The target was acylphosphatase from Bdellovibrionota: MLQMTLIIKGKVQRVGFRYSVVDFVHSEKLPIVGHVRNMPDGSVHVIAQGDIEALKELHRFCTKGPPRAEVREVEQDLIQINKAEFSDFVVLAD

The starting binder was this nanobody, numbered sequentially along its chain: EVQLVESGGGLVQAGGSLRLSCVASGINVGNSDLAWYRQPPGNERDWVATIFISLPFYADSVKGRFTVSRDNAKNTLYLQMNSLEPEDTATYYCWDDQNKIWGQGTLVTVSS

Here is the predicted structure of the unmutated complex.
């Protein structure tokens, strides 16, 4: 099992980014758990746990973002983990 | 426009080594979903290795012999191939799964 961490920078807050990520995970039925949140520095942070194929699809979505977003930079990390640490994929409050 | 250009192929004796390069343009190798595939003569393209974000993944047939890596400063993906066997003879392709783009390929021939 893998954990992907994304720090998404650009025009990415107040454009529906977080909710579009959750909607993408659920509508595509991706077996991913974790969360997405806004950060005080203007970035959007994603923590996603799942298999490589599901994480690739989420990564592709996040590097483009929803139509109103302008993704300028994505900092990313991927690690091996033993087990899922979350039960669903949700938006965390600011 | 995304382009991938492979190089480093050639003729090598069994047991030898080669390093393939895939120079990318129009994307950043460091945040891309890039892979190596190979097509043996008269066969379909088979997956060889992927580097996704920071982790490498390999087909069983090449584990322990091949190493995928990248150099972000050169925007280049590498495939180090050691202990080459005649069955490794193929055209090797770089693949960008995000943009659905293939490179032109580089031929590797392993003689017995």

Nothing was measured in a lab; all structures and outcomes here are computed predictions.

## Trial 1: Position 57

The first edit put valine in place of the binder's Phe57, a CDR2 residue resting against the target's Leu2 and Ile52. Introducing it lowered predicted affinity, so the starting nanobody remained the working design. Valine only grazed Ile52, and nearby binder residues lost contacts too. It was probably too short for this hydrophobic patch.

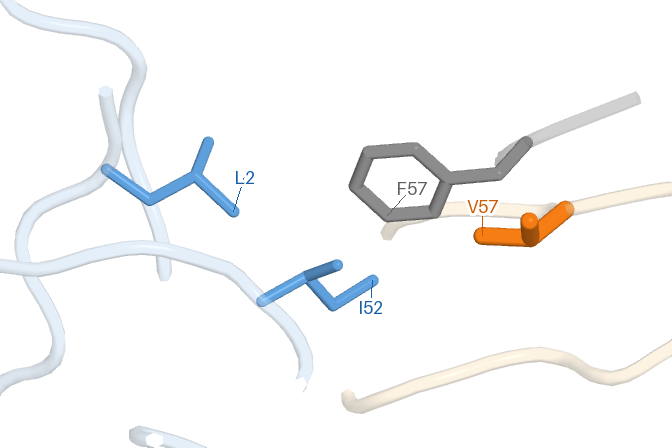
Valine (orange) in place of Phe57 (gray), with target Leu2 and Ile52 (blue). Throughout, dashed lines are the polar contacts of just the one model drawn; the description keeps to bonds found in a majority of the models.

## Trial 2: Positions 31 and 54

Threonine went in place of CDR1's Asn31, which brushed target His59 and Gln76, and arginine in place of CDR2's Ser54, which hydrogen-bonded to target Leu78's backbone. Put simply, the pair was predicted to stick less tightly. Thr31 brushed only His59, while Arg54 kept the bond and added a salt bridge to target Asp77, leaving the loss unexplained.

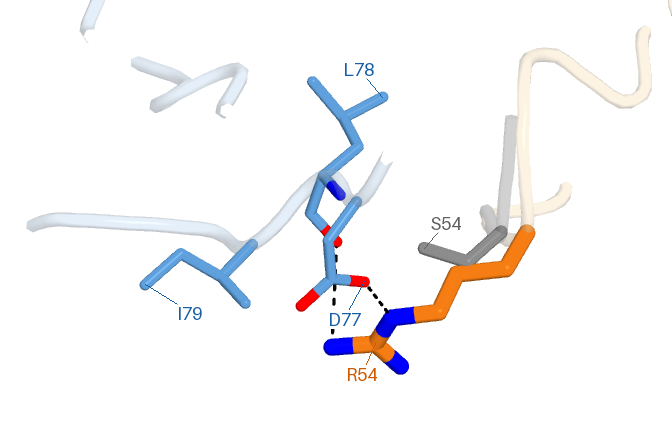
Arginine in place of Ser54, with target Asp77, Leu78 and Ile79.

## Trial 3: Positions 54 and 55

This trial put glycine in place of Ser54, with its backbone bond, and histidine in place of the binder's Leu55, which lay against target Leu78 and Ile79. The variant was a weaker binder in the model. No reliable pose emerged, but a floppier, less hydrophobic loop may have suited this strand poorly.

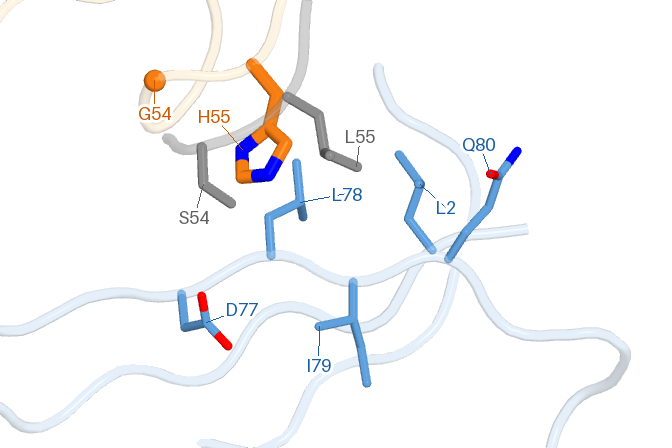
Glycine and histidine in place of Ser54 and Leu55, with target Asp77 through Gln80.

## Trial 4: Position 98

Tyrosine went in place of Gln98, a CDR3 residue that scarcely reached target Arg60 and Thr63. Predicted engagement improved, and the edit joined the working design. Tyr98 settled against target His59 and Arg60, hydrogen-bonding to His59 and the backbone of Lys56, while its own backbone bonded to Arg60. A broad ring with a polar tip apparently suited this helix.

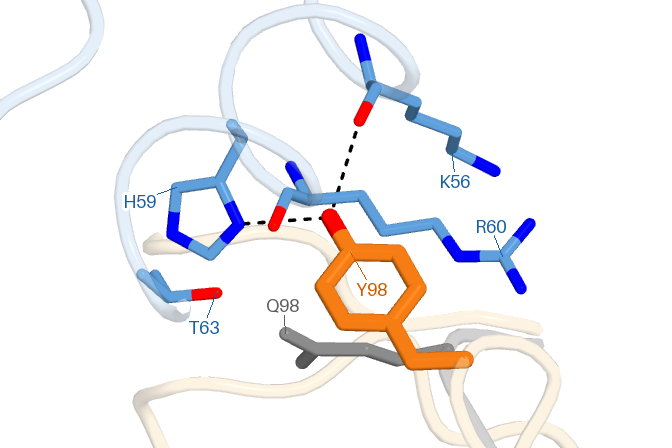
Tyrosine in place of Gln98, with target Lys56, His59, Arg60 and Thr63.

## Trial 5: Positions 33 and 99

Next came valine in place of CDR1's Asp33, salt-bridged to target Lys56, and aspartate in place of CDR3's Asn99, which skimmed target Lys64. With both aboard, expected affinity rose, and both were kept. Val33 leaned on Lys56, whose salt bridge passed to the binder's Asp97; Asp99 found no lasting partner. Valine may suit lysine's greasy stem, though neither edit was tested alone.

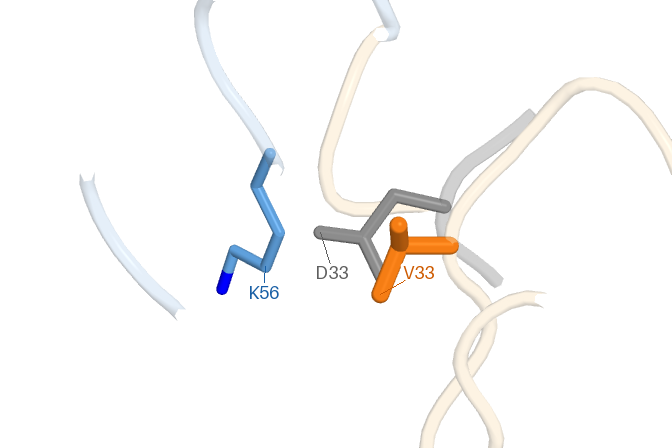
Valine in place of Asp33, with target Lys56.

## Trial 6: Position 98

Isoleucine went in place of Tyr98, which gripped target Lys56, His59 and Arg60. Introducing it lowered predicted affinity sharply. Isoleucine made only glancing contact with His59 and Arg60, and the hydrogen bonds vanished, suggesting that hydrophobicity alone was not enough.

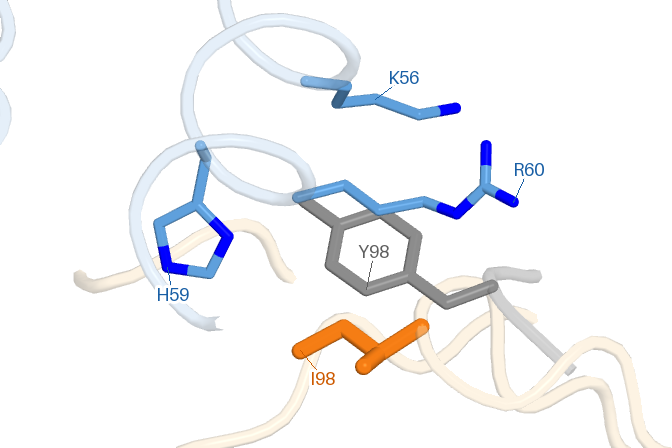
Isoleucine in place of Tyr98, with target Lys56, His59 and Arg60.

## Trial 7: Positions 57 and 98

The edits were tyrosine in place of Phe57, now touching only target Ile52, and lysine in place of the helix-gripping Tyr98. The binder was predicted to stick far less tightly and could not be placed reliably. Trading the ring for a positive charge near target Lys56 and Arg60 was a plausible cause, though Tyr57 may have contributed.

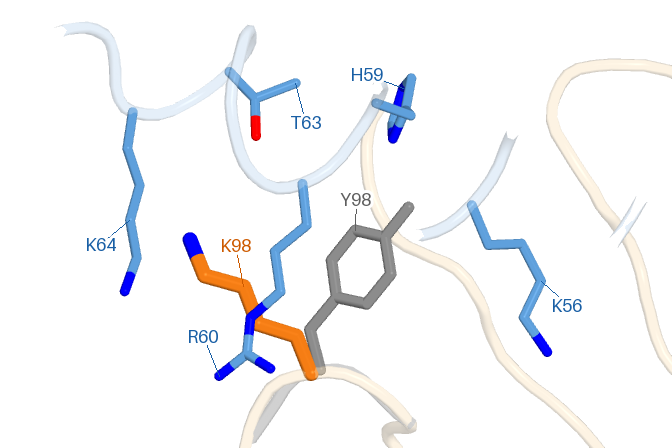
Lysine in place of Tyr98, overlaid on the earlier pose, with target Lys56, His59 and Arg60.

## Trial 8: Positions 52 and 55

Alanine went in place of CDR2's Phe52, nestled among the target's Ile52, Leu55, Lys56, His59 and Leu78, and valine in place of the binder's Leu55, beside target Leu78 and Ile79. This variant was a much weaker binder computationally, with no dependable pose. Shrinking both side chains probably hollowed out the hydrophobic core of the interface.

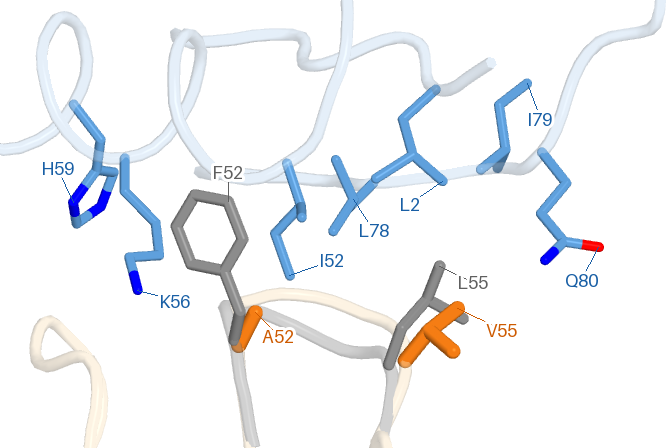
Alanine and valine in place of Phe52 and Leu55, overlaid on the earlier pose, with target Ile52, His59 and Leu78.

## Trial 9: Positions 55 and 57

This trial put glutamine in place of the binder's Leu55, on target Leu78 and Ile79, and leucine in place of Phe57, on target Ile52. Modelled engagement was reduced. Both newcomers touched Ile52, while the binder's Asp97 and Tyr98 lost contacts with target Lys56. Uncovering the strand's hydrophobic residues may have been the cost.

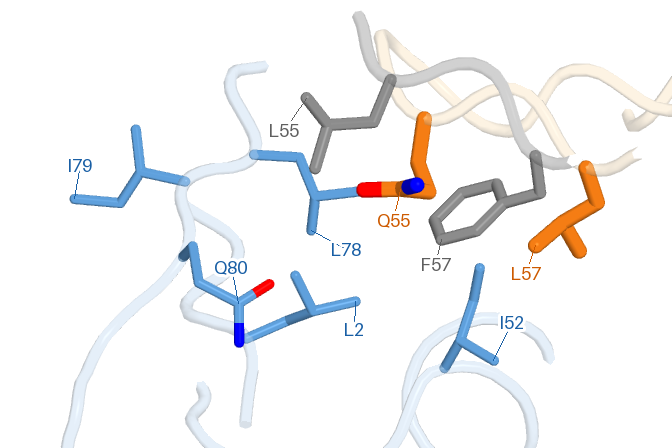
Glutamine and leucine in place of Leu55 and Phe57, with target Ile52, Leu78 and Ile79.

## Trial 10: Positions 32 and 57

Threonine in place of CDR1's Ser32, which grazed target His59, accompanied leucine in place of Phe57, on target Ile52. Expected affinity held steady, and neither edit was kept. Both touched those partners lightly. The binder's Ser54 hydrogen bond and Asp97 salt bridge disappeared, suggesting that neither was indispensable.

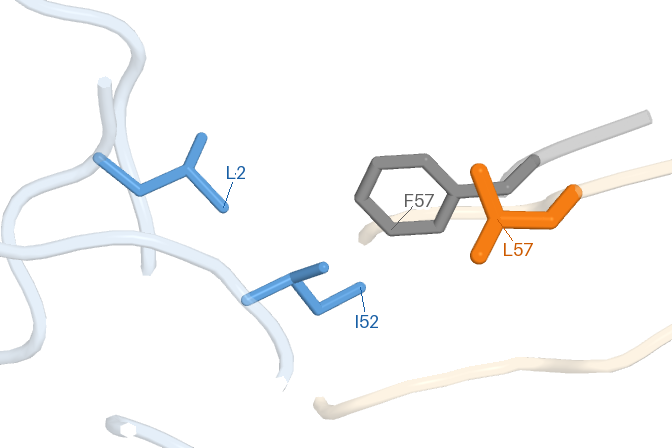
Leucine in place of Phe57, with target Leu2 and Ile52.

## Trial 11: Positions 31 and 97

Leucine went in place of Asn31, by now against target Thr63, and glutamate in place of Asp97, salt-bridged to target Lys56. Introducing them raised predicted affinity, and both entered the working design. Leu31 reached target Val74. Glu97 kept the bridge and also lay along Lys56, despite approaching the target's like-charged Glu53. Either added contact could have helped.

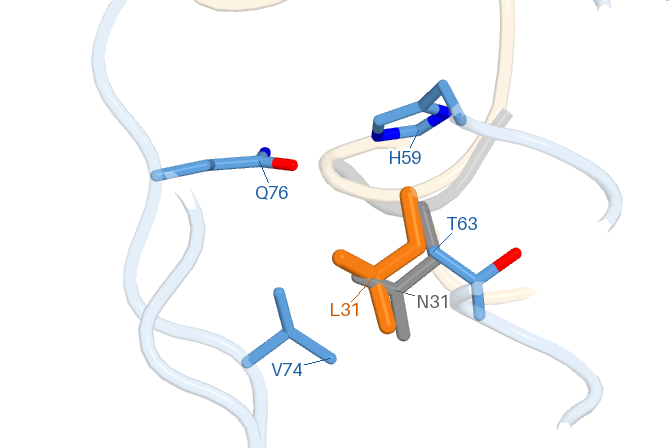
Leucine in place of Asn31, with target Thr63 and Val74.

## Trial 12: Position 30

Lysine went in place of CDR1's Gly30, whose backbone hydrogen-bonded to target Gln76. The binder was predicted to stick about as before, so glycine stayed. Lys30 preserved that bond and added another to target Val74's backbone, perhaps worth little from such a flexible side chain.

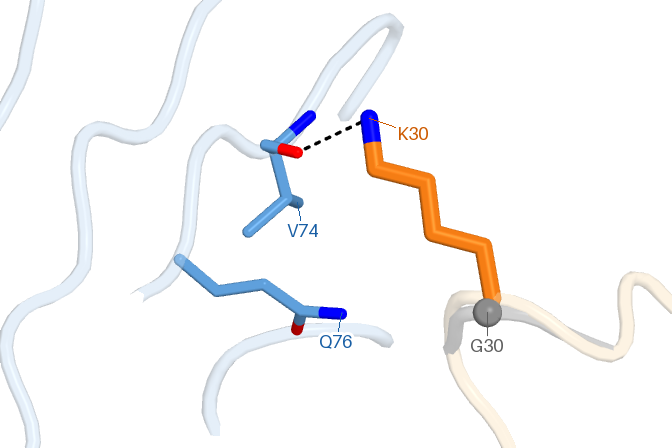
Lysine in place of Gly30, with target Val74 and Gln76.

## Trial 13: Positions 33 and 55

The edits were asparagine in place of Val33, on target Lys56, and tryptophan in place of the binder's Leu55, on target Leu78 and Ile79. The variant was modelled as a weaker binder. Asn33 still met Lys56, and Trp55 extended to target Gln80 and bonded to Leu78's backbone. However, Ser54 lost its own bond there and Glu97 no longer lay along Lys56, hinting at a disturbed fit.

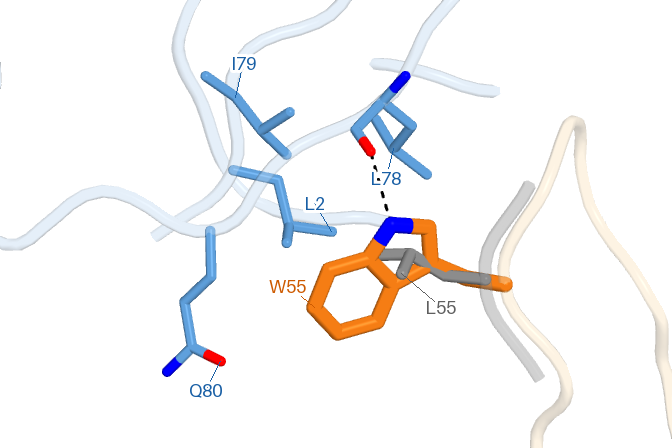
Tryptophan in place of Leu55, with target Leu78, Ile79 and Gln80.

## Trial 14: Positions 33 and 98

Aspartate went in place of Val33, on target Lys56, and glutamate in place of Tyr98, bonded to target Lys56, His59 and Arg60. Predicted engagement fell steeply. Asp33 took over the Lys56 salt bridge from Glu97, and Glu98 paired with target Arg60 and Lys64. Matching charges apparently could not replace tyrosine's fit.

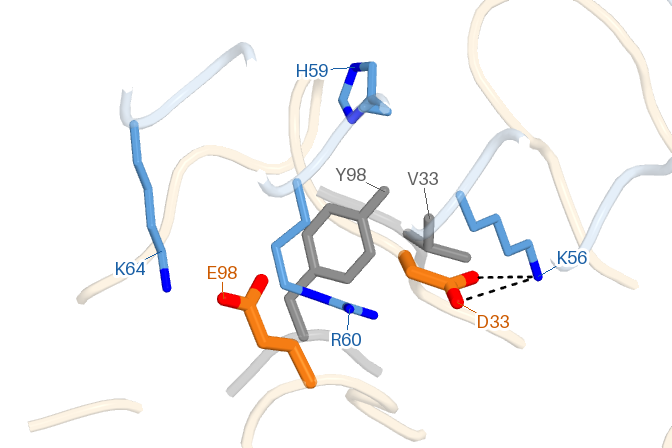
Aspartate and glutamate in place of Val33 and Tyr98, with target Lys56, Arg60 and Lys64.

## Trial 15: Positions 31 and 52

This trial put phenylalanine in place of Leu31, on target Val74, and aspartate in place of Phe52, wedged between the target's helix and strand. With both, expected affinity dropped heavily, and no trustworthy pose remained. A charge in that largely hydrophobic site was the likelier problem, though the edits were not separated.

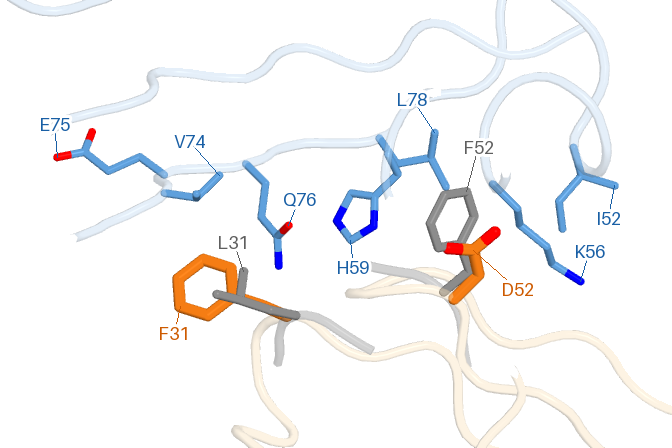
Phenylalanine and aspartate in place of Leu31 and Phe52, overlaid on the earlier pose, with target Ile52, Val74 and Leu78.

## Trial 16: Positions 30 and 98

Threonine went in place of Gly30, backbone-bonded to target Gln76, and arginine in place of Tyr98, on the target's helix. Introducing them greatly lowered computed affinity. Thr30 kept its bond, but Arg98 shifted to target Thr63 and Lys64. Abandoning Lys56, His59 and Arg60 probably drove the loss.

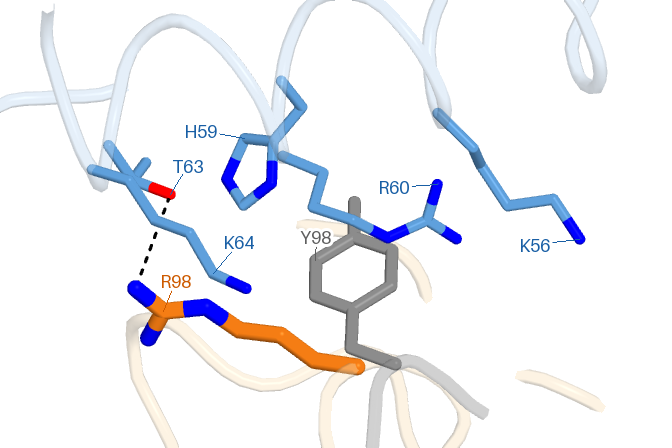
Arginine in place of Tyr98, with target His59, Arg60, Thr63 and Lys64.

## Trial 17: Positions 31 and 57

Asparagine returned in place of Leu31, on target Val74, alongside leucine in place of Phe57, on target Ile52. The binder was predicted to stick about as tightly, and the working design stood. Asn31 touched and backbone-bonded to target Thr63, while Leu57 skimmed Ile52. This hinted that the gain in trial 11 owed more to Glu97.

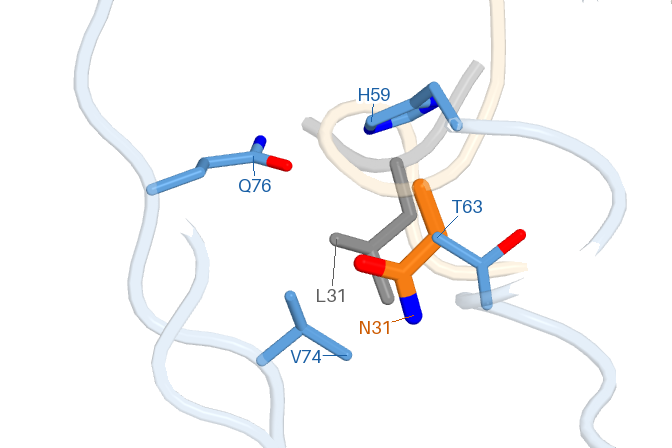
Asparagine in place of Leu31, with target Thr63 and Val74.

## Trial 18: Position 54

Asparagine went in place of Ser54, hydrogen-bonded to target Leu78's backbone. The variant was a comparable binder in the model and was not adopted. Asn54 kept the bond, rested on Leu78 and bonded to target Asp77, perhaps only replacing bonds otherwise made with water.

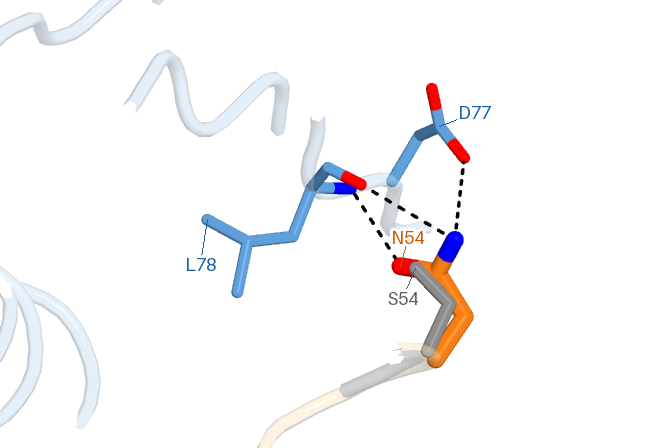
Asparagine in place of Ser54, with target Asp77 and Leu78.

## Trial 19: Position 98

Proline went in place of Tyr98, which held target Lys56, His59 and Arg60. Predicted engagement was reduced. Proline retained the contact and backbone bond with Arg60, which may have softened the loss of Lys56 and His59.

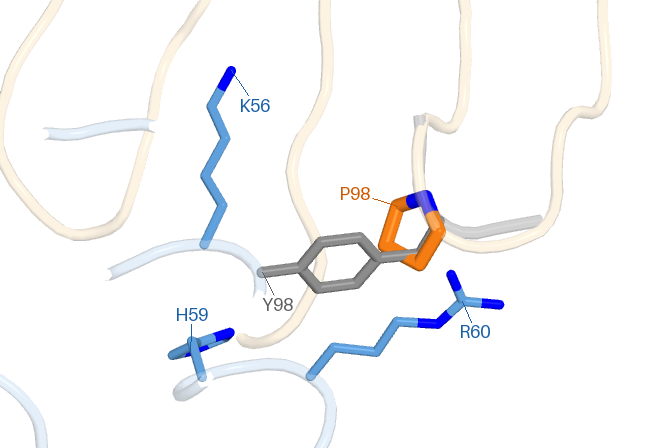
Proline in place of Tyr98, with target Lys56, His59 and Arg60.

## What the predictions favored

The best design carried Leu31, Val33, Glu97, Tyr98 and Asp99, and was predicted to bind far better than the start, with a confidently modelled interface: EVQLVESGGGLVQAGGSLRLSCVASGINVGLSVLAWYRQPPGNERDWVATIFISLPFYADSVKGRFTVSRDNAKNTLYLQMNSLEPEDTATYYCWDEYDKIWGQGTLVTVSS

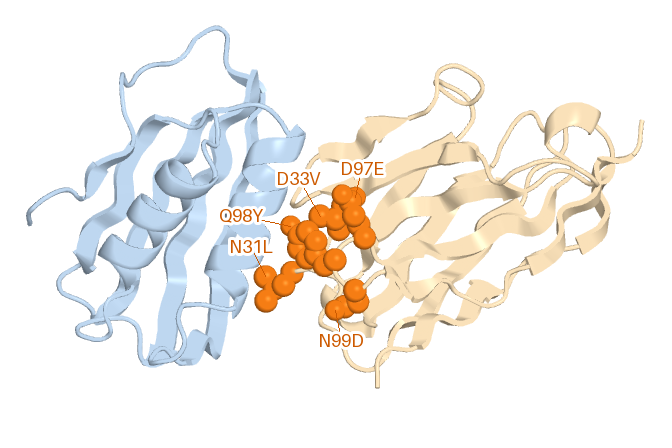
The final complex, with the target pale blue, the binder pale orange and changed side chains as orange spheres.

The predictions favored two aromatic anchors on the binder. Tyr98 combined packing with hydrogen bonds along the target's helix, and every variant replacing it fared worse. Phe52 spanned helix and strand, though it was only changed alongside other edits. Hydrophobic Ile53, never edited, and Leu55 covered the strand around target Leu78.

Around that core, they favored binder Val33 and Glu97 against target Lys56, a small hydrophobic residue and an acid, each adopted as part of a pair. Binder positions 30, 31 and 32 allowed some variation, 54 accepted serine or asparagine, and 57 phenylalanine or leucine.

They disfavored charged or aliphatic residues at 98, valine at 57, and variants that shrank or charged 52 or replaced the binder's Leu55. Extra salt bridges and hydrogen bonds did not reliably improve predicted binding.